The target is protein GrpE from a Clostridiales bacterium.

Target sequence: MRENLEKNCCNDKLIEDIEKADRNLTDEEVDEKGITDEEINDKEEPHKELNSKDTVDEDKEGKDSAKDEVSVLQEQLIKAQEERDEYLSMAQRLQAEFDNYRKRNRSAVSEAYEVAALETVEKFLPVLDNLQRALESSKDNDSPQVQAICKGVEMVVKQFNDILEKMGIEEIDALGQPFDPMYHDAVMQVEAENEEQKNKVVEVLLKGYKTEDRVIRYSMVKVAN

Starting nanobody, numbered sequentially along the chain rather than by an antibody scheme: QVQLQESGGGLVQPGGSLRLSCIASGRDLSPDYMGWFRQVPGKERTFVSGIEWDSGKTYYVNSVKGRFTISRDRAKNTVYLQMNSLKPEDTAVYYCAALDLLEGSLYWGQGTQVTVSS

Structure prediction before any mutation:
């Protein structure tokens, strides 16, 4: 049976894809005549058409003329079907290329928004660093007034970290780990105290942060060598 | 905006000496660390020497200890690398770096070529 016009969920799919990409290309929902494989192979009717006045005799003219005419029409039909198939193939290829372009473009926009958000977060990381530094410098002070302020700052740091976590951002694990240039910047090297310490991070000068897919800021570290 | 400008690179024979300078300019830079890195084409940039800005404590990769000396002039915002007994293995582009912990920023210079060849 023709997988042609009426059973074509593909027509609806094609129109949907085109509308998402470019409205002006696909105004017609194609009620095209179906294409079946059997139409091409109709050998049971070797219709021939008389195309010639050259070989005509009156009794056989109609018969020979019809046979020659049918033969010419059959050849024209095959040629037209081949051209139609070529155009269909080109259209299908163009549609696939267009769909791929649309999908890549949509994905690129989503990635750009994510990158912009991470770049914005990176600009605020020094604020987090400085809050953490303030807590560290004050942790041995027993003054109730200082402790009350530190508790407030701790709450802000916690809120900041909660936001990072919700964004899929985590601190890079650096201290005591083997140095990894994919995640760490070695800004200083110190002499290792023993062989186990060689090539390990012995101090984190600035904390690094990453997502599953991207490093936002490398950890800036001292490495034993 | 902070800018680091290296100078003093060049071509020298094995056993020779060069002195690199790096001047920090722009807004008031108060680095916590400054140092030198080097990069051979096709390889990652690697640490050479560093100095803690306030204390003056110095650090060296093992391959340059005893041959290279880092120093600083705080009044001129300049760090120096005196390179003695140069070897062909020291051939690289040398980059100045400055770490500002308050801003959480690592600044880089443009690099200066050092070539040690006979």
């Amino acid at each position: 049976m023709r997988e042609n016009l009426e059973k074509n969920c593909c027509n609806d799919k094609l129109i949907e894809d085109i509308e998402k990409a470019d409205r002006n290309l696909t105004d017609e929902e194609v009620d095209e005549k179906g294409i079946t494989d059997e139409e091409i192979n109709d050998k049971e009717e070797p219709h021939k058409e008389l195309n010639s006045k050259d070989t005509v005799d009156e009794d056989k003219e109609g018969k020979d003329s019809a046979k020659d005419e049918v033969s010419v029409l059959q050849e024209q039909l095959i040629k037209a079907q081949e051209e139609r198939d070529e155009y269909l193939s080109m259209a299908q290829r163009l549609q696939a290329e267009f769909d791929n372009y649309r999908k890549r473009n949509r994905s690129a926009v989503s990635e750009a928004y994510e990158v912009a958000a991470l770049e914005t977060v990176e600009k605020f990381l020094p604020v987090l660093d400085n809050l953490q530094r303030a807590l560290e410098s004050s942790k041995d002070n027993d003054s109730p007034q200082v402790q009350a302020i530190c508790k407030g700052v701790e709450m802000v740091v916690k809120q900041f970290n909660d936001i990072l976590e919700k964004m899929g951002i985590e601190e890079i694990d650096a201290l005591g780990q083997p140095f990894d240039p994919m995640y760490h910047d070695a800004v200083m090297q110190v002499e290792a105290e023993n062989e186990e310490q060689k090539n390990k991070v012995v101090e984190v000068l600035l904390k690094g942060y990453k997502t599953e897919d991207r490093v936002i800021r490398y950890s800036m570290v001292k490495v034993a060598n | 905006q902070v800018q680091l400008q290296e100078s003093g690179g060049g071509l020298v024979q094995p056993g020779g000496s060069l002195r690199l300078s790096c001047i920090a300019s722009g807004r008031d830079l108060s680095p916590d660390y400054m140092g030198w890195f080097r990069q051979v084409p096709g390889k990652e940039r690697t640490f050479v020497s560093g100095i803690e800005w306030d204390s003056g404590k110095t650090y060296y990769v093992n391959s340059v200890k005893g041959r290279f000396t880092i120093s600083r002039d705080r009044a001129k915002n300049t760090v120096y690398l005196q390179m003695n007994s140069l070897k062909p293995e020291d051939t690289a582009v040398y980059y100045c770096a400055a770490l500002d912990l308050l801003e959480g920023s690592l600044y880089w210079g443009q690099g200066t070529q050092v070539t040690v060849s006979s």

All structures and binding effects below are model predictions, and experiments might show something different.

## Variant 1: G50→F

G50 sits in the binder's CDR2 and only grazes M188, on a strand of the target. For this binder, G50→F is predicted to hinder binding severely. The variant has no reliable docked arrangement, so its contacts cannot be read. Glycine has no side chain, and a phenyl ring probably needs more room than M188 leaves. The starting design remains the baseline, the design to beat.

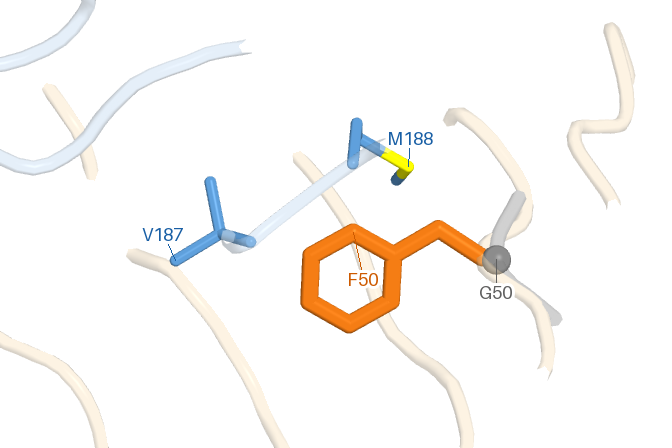
G50→F near target V187 and M188, overlaid on the baseline pose, with the old side chain gray, the new one orange and target residues blue. Each close-up shows one of several predicted models, with close polar atoms joined by dashes; only those that persist from model to model count as bonds in the text.

## Variant 2: Y33→R/G50→V

Y33, in CDR1, rests against the target's M188, L205 and K222, while G50 lies at the edge of M188. The binder with Y33→R/G50→V is predicted to underperform the baseline by a wide margin. No dependable binding mode emerges. Losing an aromatic ring and crowding position 50 are both plausible causes, and this pair cannot separate them.

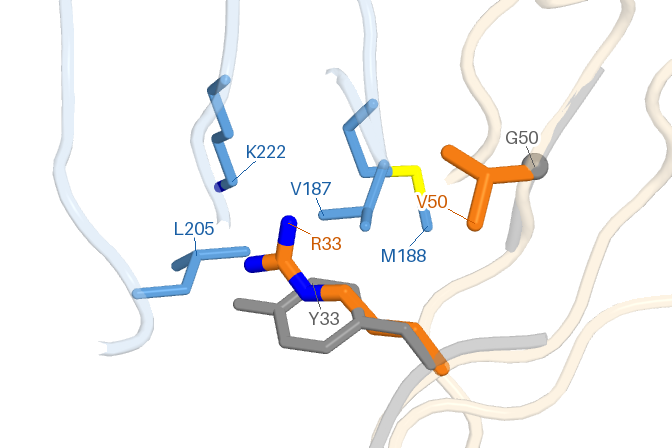
Y33→R/G50→V overlaid on the baseline pose, with target V187, M188, L205 and K222.

## Variant 3: Y33→K/L99→I

Y33 shares the target's L205 with L99 of CDR3, which also touches target M220. In comparison to the baseline, the binder carrying Y33→K/L99→I shows a large predicted loss of affinity. Its placement is uncertain. Lysine brings a positive charge toward target K222, and isoleucine branches closer to the backbone than leucine does. Either could upset the fit on this hydrophobic patch.

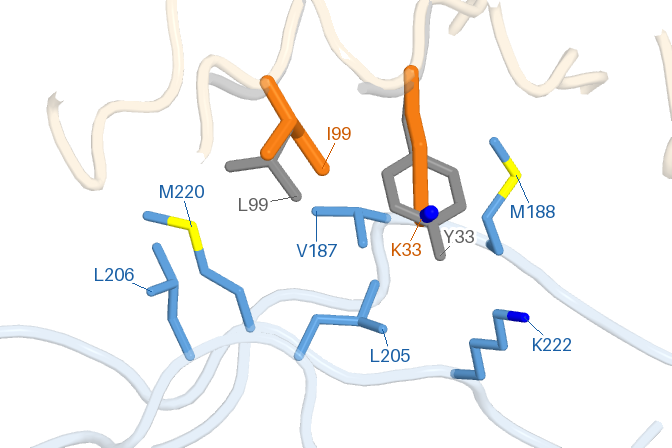
Y33→K/L99→I overlaid on the baseline pose, with target residues including M188, L205, M220 and K222.

## Variant 4: Y33→W

This substitution enlarges the aromatic ring that lies against target M188, L205 and K222. Taken on its own, Y33→W appears in the prediction to disfavor binding strongly. The model cannot settle on a complex. Aromatic character is evidently not enough, and the site may be fitted to the size and shape of tyrosine.

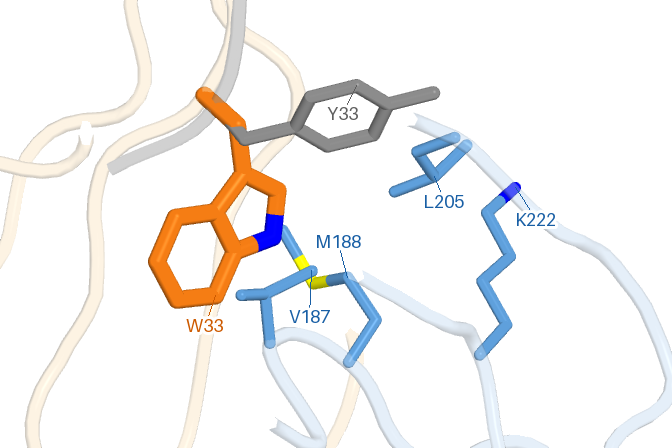
Y33→W overlaid on the baseline pose, with target V187, M188, L205 and K222.

## Variant 5: Y33→R

Arginine now replaces the tyrosine facing target M188, L205 and K222, with G50 left in place. For this binder, Y33→R is expected to hinder binding greatly. Again there is no trustworthy pose. A flexible cation is probably a poor partner for two hydrophobic side chains and a lysine. This substitution alone could account for the outcome of variant 2.

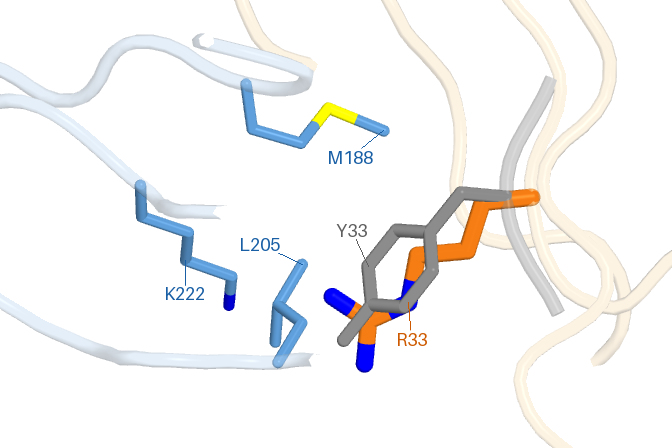
Y33→R overlaid on the baseline pose, with target M188, L205 and K222.

## Variant 6: S105→R

S105 lies in CDR3 and makes no persistent contact with the target. The binder with S105→R is predicted to outbind the baseline. R105 has no lasting target contact either, so the contacts do not explain the gain. An effect on loop shape or overall charge is possible but unproven. S105→R is carried forward into the new baseline.

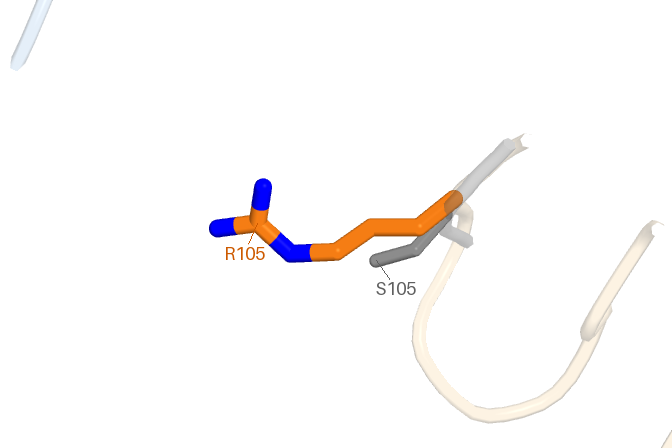
S105→R, with no target residue close enough to be drawn.

## Variant 7: Y33→W/G104→A

Y33 covers target M188, L205 and K222, and G104 in CDR3 brushes target P126, L206 and R217. In comparison to the baseline, the binder carrying Y33→W/G104→A shows a steep drop in computed affinity. No reliable contacts can be assigned. Y33→W was already very costly alone, so this variant says little about alanine at 104.

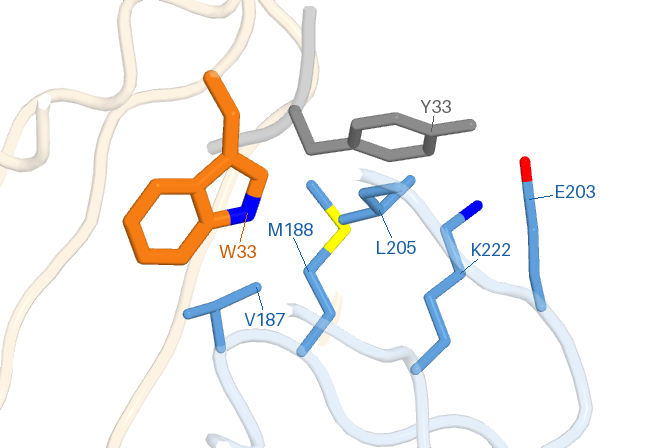
Y33→W near target V187, M188, E203, L205 and K222.

## Variant 8: D100→S/L102→F

Both positions are in CDR3. D100 has no regular partner on the target, while L102 forms a hydrogen bond to the backbone-contact partner N130, on a target helix. Taken as a pair, D100→S/L102→F appears to favor binding in the model.

F102 keeps that backbone hydrogen bond and adds packing against N130, and S100 lightly touches target L206. The broad ring may cover the helix surface better, and removing a charge near a leucine may also help. Neither substitution can take the credit alone. Both join R105 in the new baseline.

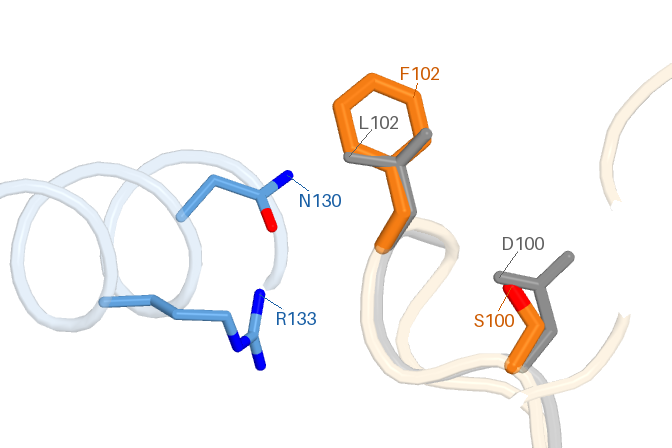
D100→S/L102→F with target N130 and R133.

## Variant 9: G50→I/G104→Y

Two binder glycines receive large side chains. G50 skims target M188, and G104 now skims target L206, R217 and M220. For this binder, G50→I/G104→Y is predicted to hinder binding heavily. The variant finds no convincing position on the target. Glycine often permits a close approach that bulkier residues block, though the harm here could come from either site or both.

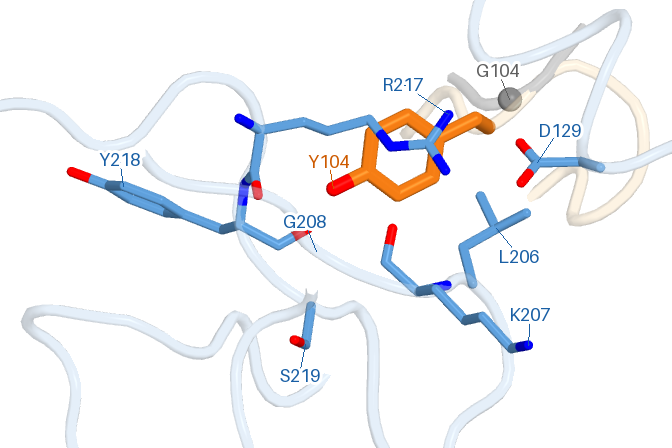
G104→Y overlaid on the baseline pose, with target residues including L206, R217, Y218 and S219.

## Variant 10: S30→T

S30, in CDR1, has no sustained contact with the target. The binder with S30→T roughly matches the baseline in predicted binding. T30 likewise stays out of the interface, where one extra methyl group probably matters little. The baseline keeps serine.

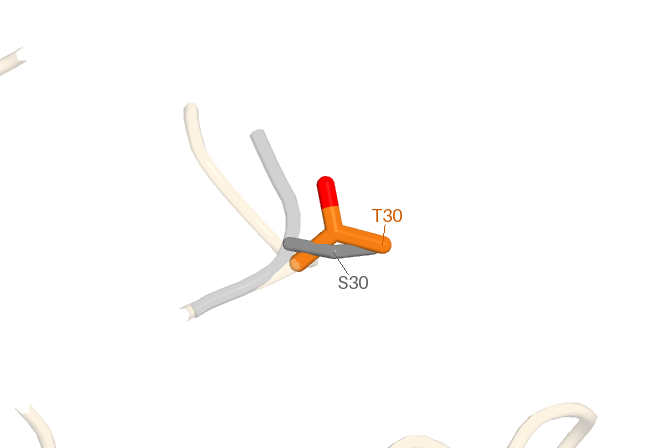
S30→T, with no target residue near enough to show.

## Variant 11: Y33→K/Y59→W

These two binder tyrosines share target M188. Y33 also meets L205 and K222, while Y59, in CDR2, reaches V190 on the target. In comparison to the baseline, the binder carrying Y33→K/Y59→W shows a large loss of modelled affinity. The docking is unresolved. Every replacement of Y33 so far has come with this result, which makes K33 the likelier cause and leaves W59 hard to judge.

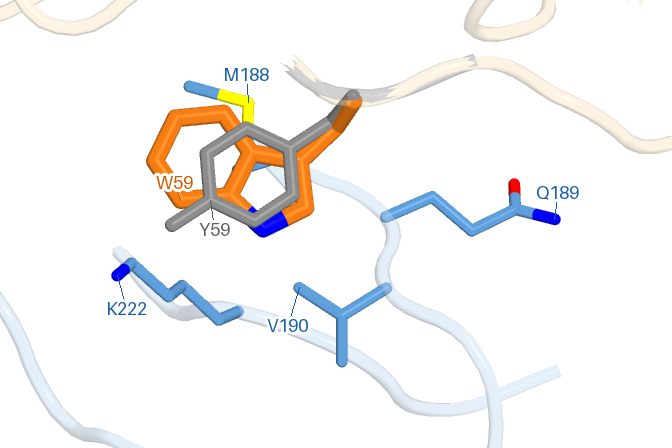
Y59→W overlaid on the baseline pose, with target M188, Q189, V190 and K222.

## Variant 12: I51→E/E52→Y

In CDR2, I51 makes marginal contact with target M188, and E52 forms a salt bridge with target K222. Taken together, I51→E/E52→Y appears in the prediction to disfavor binding strongly.

Y52 leans on M188 in place of the salt bridge, and E51 finds no steady partner. The binder's Y33 leaves target L205 for V187, gaining both packing and a hydrogen bond to its backbone, while the binder's L99 loses its contact with V187. New contacts therefore need not mean a better interface. The lost charge pair is a likely cost, but a glutamate at 51, a position that usually faces into the nanobody fold, may contribute too.

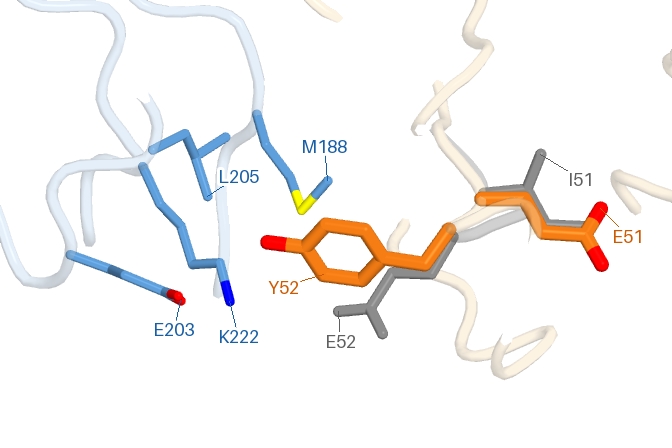
I51→E/E52→Y with target M188, E203, L205 and K222.

## Variant 13: G50→V

Valine is now the only change, replacing the glycine that just reaches target M188. For this binder, G50→V is predicted to hinder binding, though less severely than phenylalanine did on the starting design.

V50 does gain packing against M188. However, the binder's E52 loses its salt bridge to K222, and L99 loses target V187 and L205. The side chain seems to act as a wedge, making one contact at the expense of its neighbors. Crowding would also fit the results with F50 and I50.

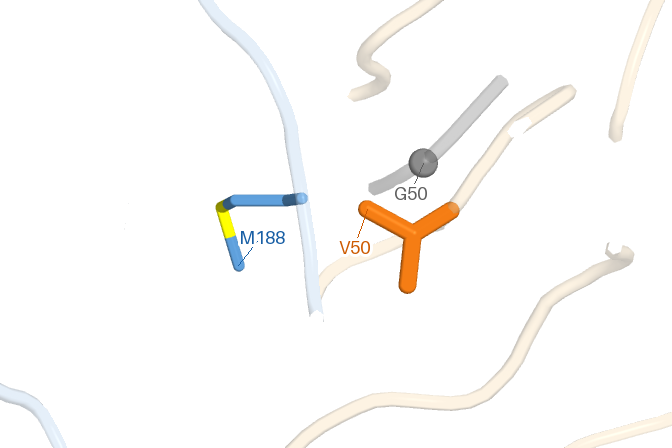
G50→V beside target M188.

## Variant 14: G50→E/L101→E

G50 borders target M188, and L101 in CDR3 nestles against target R133, L205 and L206. The binder with G50→E/L101→E is expected to underperform the baseline badly. No credible bound arrangement is found. Although E101 could in principle pair with R133, both substitutions put carboxylates beside hydrophobic side chains, where shedding water is costly. E50 also adds bulk, and the separate effects are unknown.

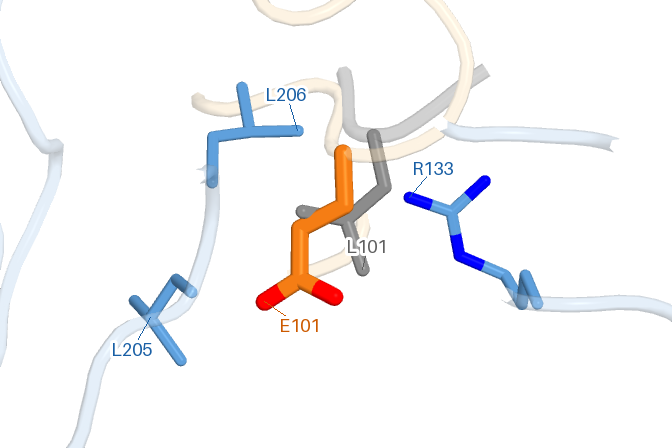
L101→E overlaid on the baseline pose, with target R133, L205 and L206.

## Variant 15: D28→G

D28 is a CDR1 residue without a consistent target contact. In comparison to the baseline, the binder carrying D28→G shows essentially no change in predicted affinity. G28 also stays clear of the target. Elsewhere, the binder's L99 picks up target M220 and its L106 picks up target D185, with no evident benefit. The baseline retains D28.

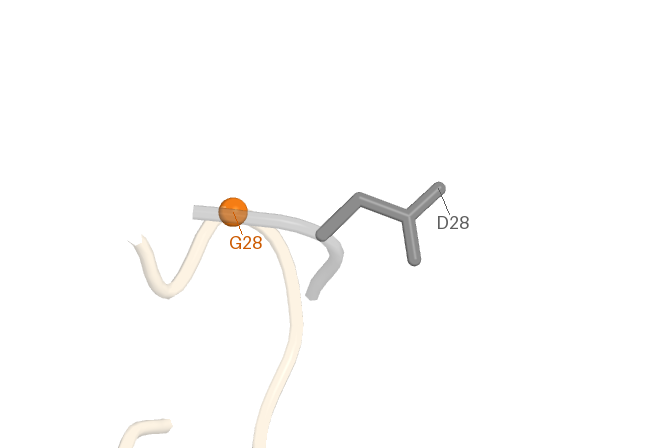
D28→G with the baseline binder overlaid on the variant's pose and no target residue within drawing range.

## Variant 16: F102→A

The binder's F102 lies against target N130 and shares a backbone hydrogen bond with it. Taken on its own, F102→A appears to disfavor binding in the model. A102 only skims target P126, N130 and R133, and the hydrogen bond is gone. Both leucine and phenylalanine supported that bond, so a sizeable side chain may hold the loop in place on the helix. This supports bulk at 102 without showing that phenylalanine beats leucine. F102 stays.

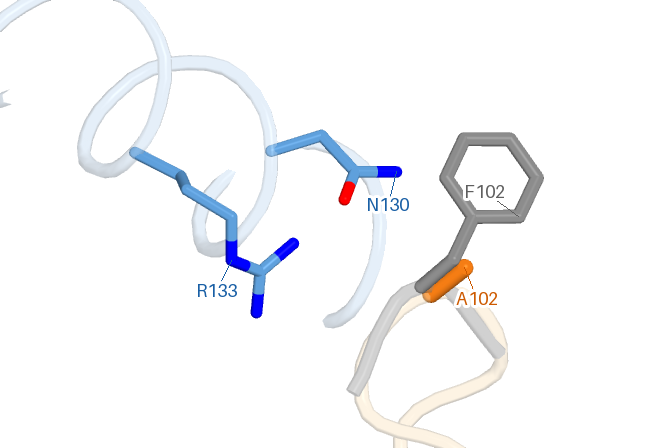
F102→A with target N130 and R133.

## Variant 17: Y33→D/L101→F

Y33 contacts target M188, L205 and K222, and L101 contacts target R133, L205 and L206. For this binder, Y33→D/L101→F is predicted to hinder binding severely. The complex cannot be placed with confidence. Aspartate complements K222 in charge but probably cannot replace a ring on the hydrophobic surface. Since Y33 changes too, the effect of F101 remains open.

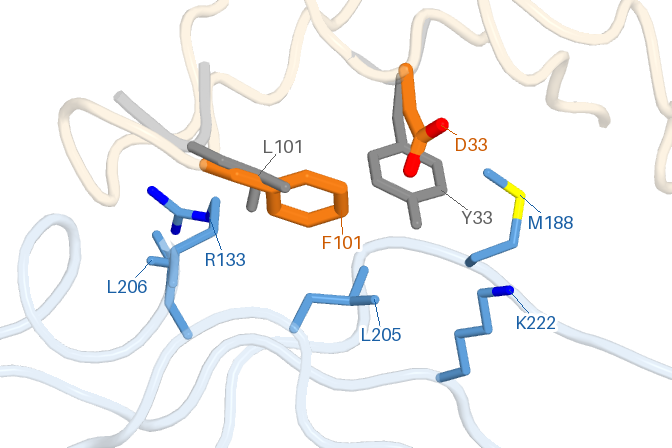
Y33→D/L101→F overlaid on the baseline pose, with target R133, M188, L205, L206 and K222.

## What this target wants

The best design overall carries D100→S/L102→F/S105→R. It is predicted to bind far better than the starting nanobody, with an interface modelled at moderate confidence.

Final sequence: QVQLQESGGGLVQPGGSLRLSCIASGRDLSPDYMGWFRQVPGKERTFVSGIEWDSGKTYYVNSVKGRFTISRDRAKNTVYLQMNSLKPEDTAVYYCAALSLFEGRLYWGQGTQVTVSS

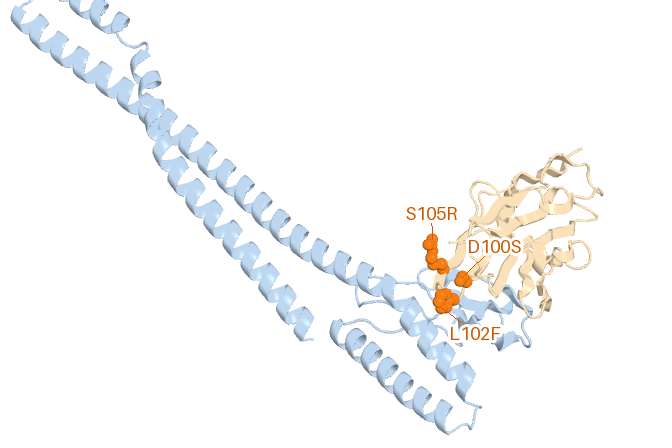
The whole final complex, with the target pale blue, the binder pale orange and side chains that differ from the start as orange spheres.

The predictions favor a binder that covers the target's largely hydrophobic strand surface with closely fitted aromatic and aliphatic side chains. Binder Y33 lies on M188, L205 and K222, and Y59 on M188 and V190. Framework F37 meets target V187, and F47 meets M188 and Q189. The CDR3 leucines complete the cover, with L99 on V187 and L205, L101 on R133, L205 and L206, and L106 on V187 and M220. Of these binder positions, only 33 was changed alone, and tyrosine is clearly preferred there.

The favored design also keeps two salt bridges, from binder E52 to target K222 and from framework K65 to target E191, the latter untested. At the target helix, the predictions favor a large hydrophobic residue at binder position 102, preserving the backbone hydrogen bond to N130. S100 is supported only together with F102, and R105 helps predicted binding for reasons the contacts do not reveal. The changes tried at 28 and 30 make little difference.

The predictions argue most clearly against adding a side chain at G50 or replacing Y33 with a charged or larger residue. They also suggest caution about giving up E52, enlarging G104 or altering the contacting leucines, although that evidence comes only from combined substitutions.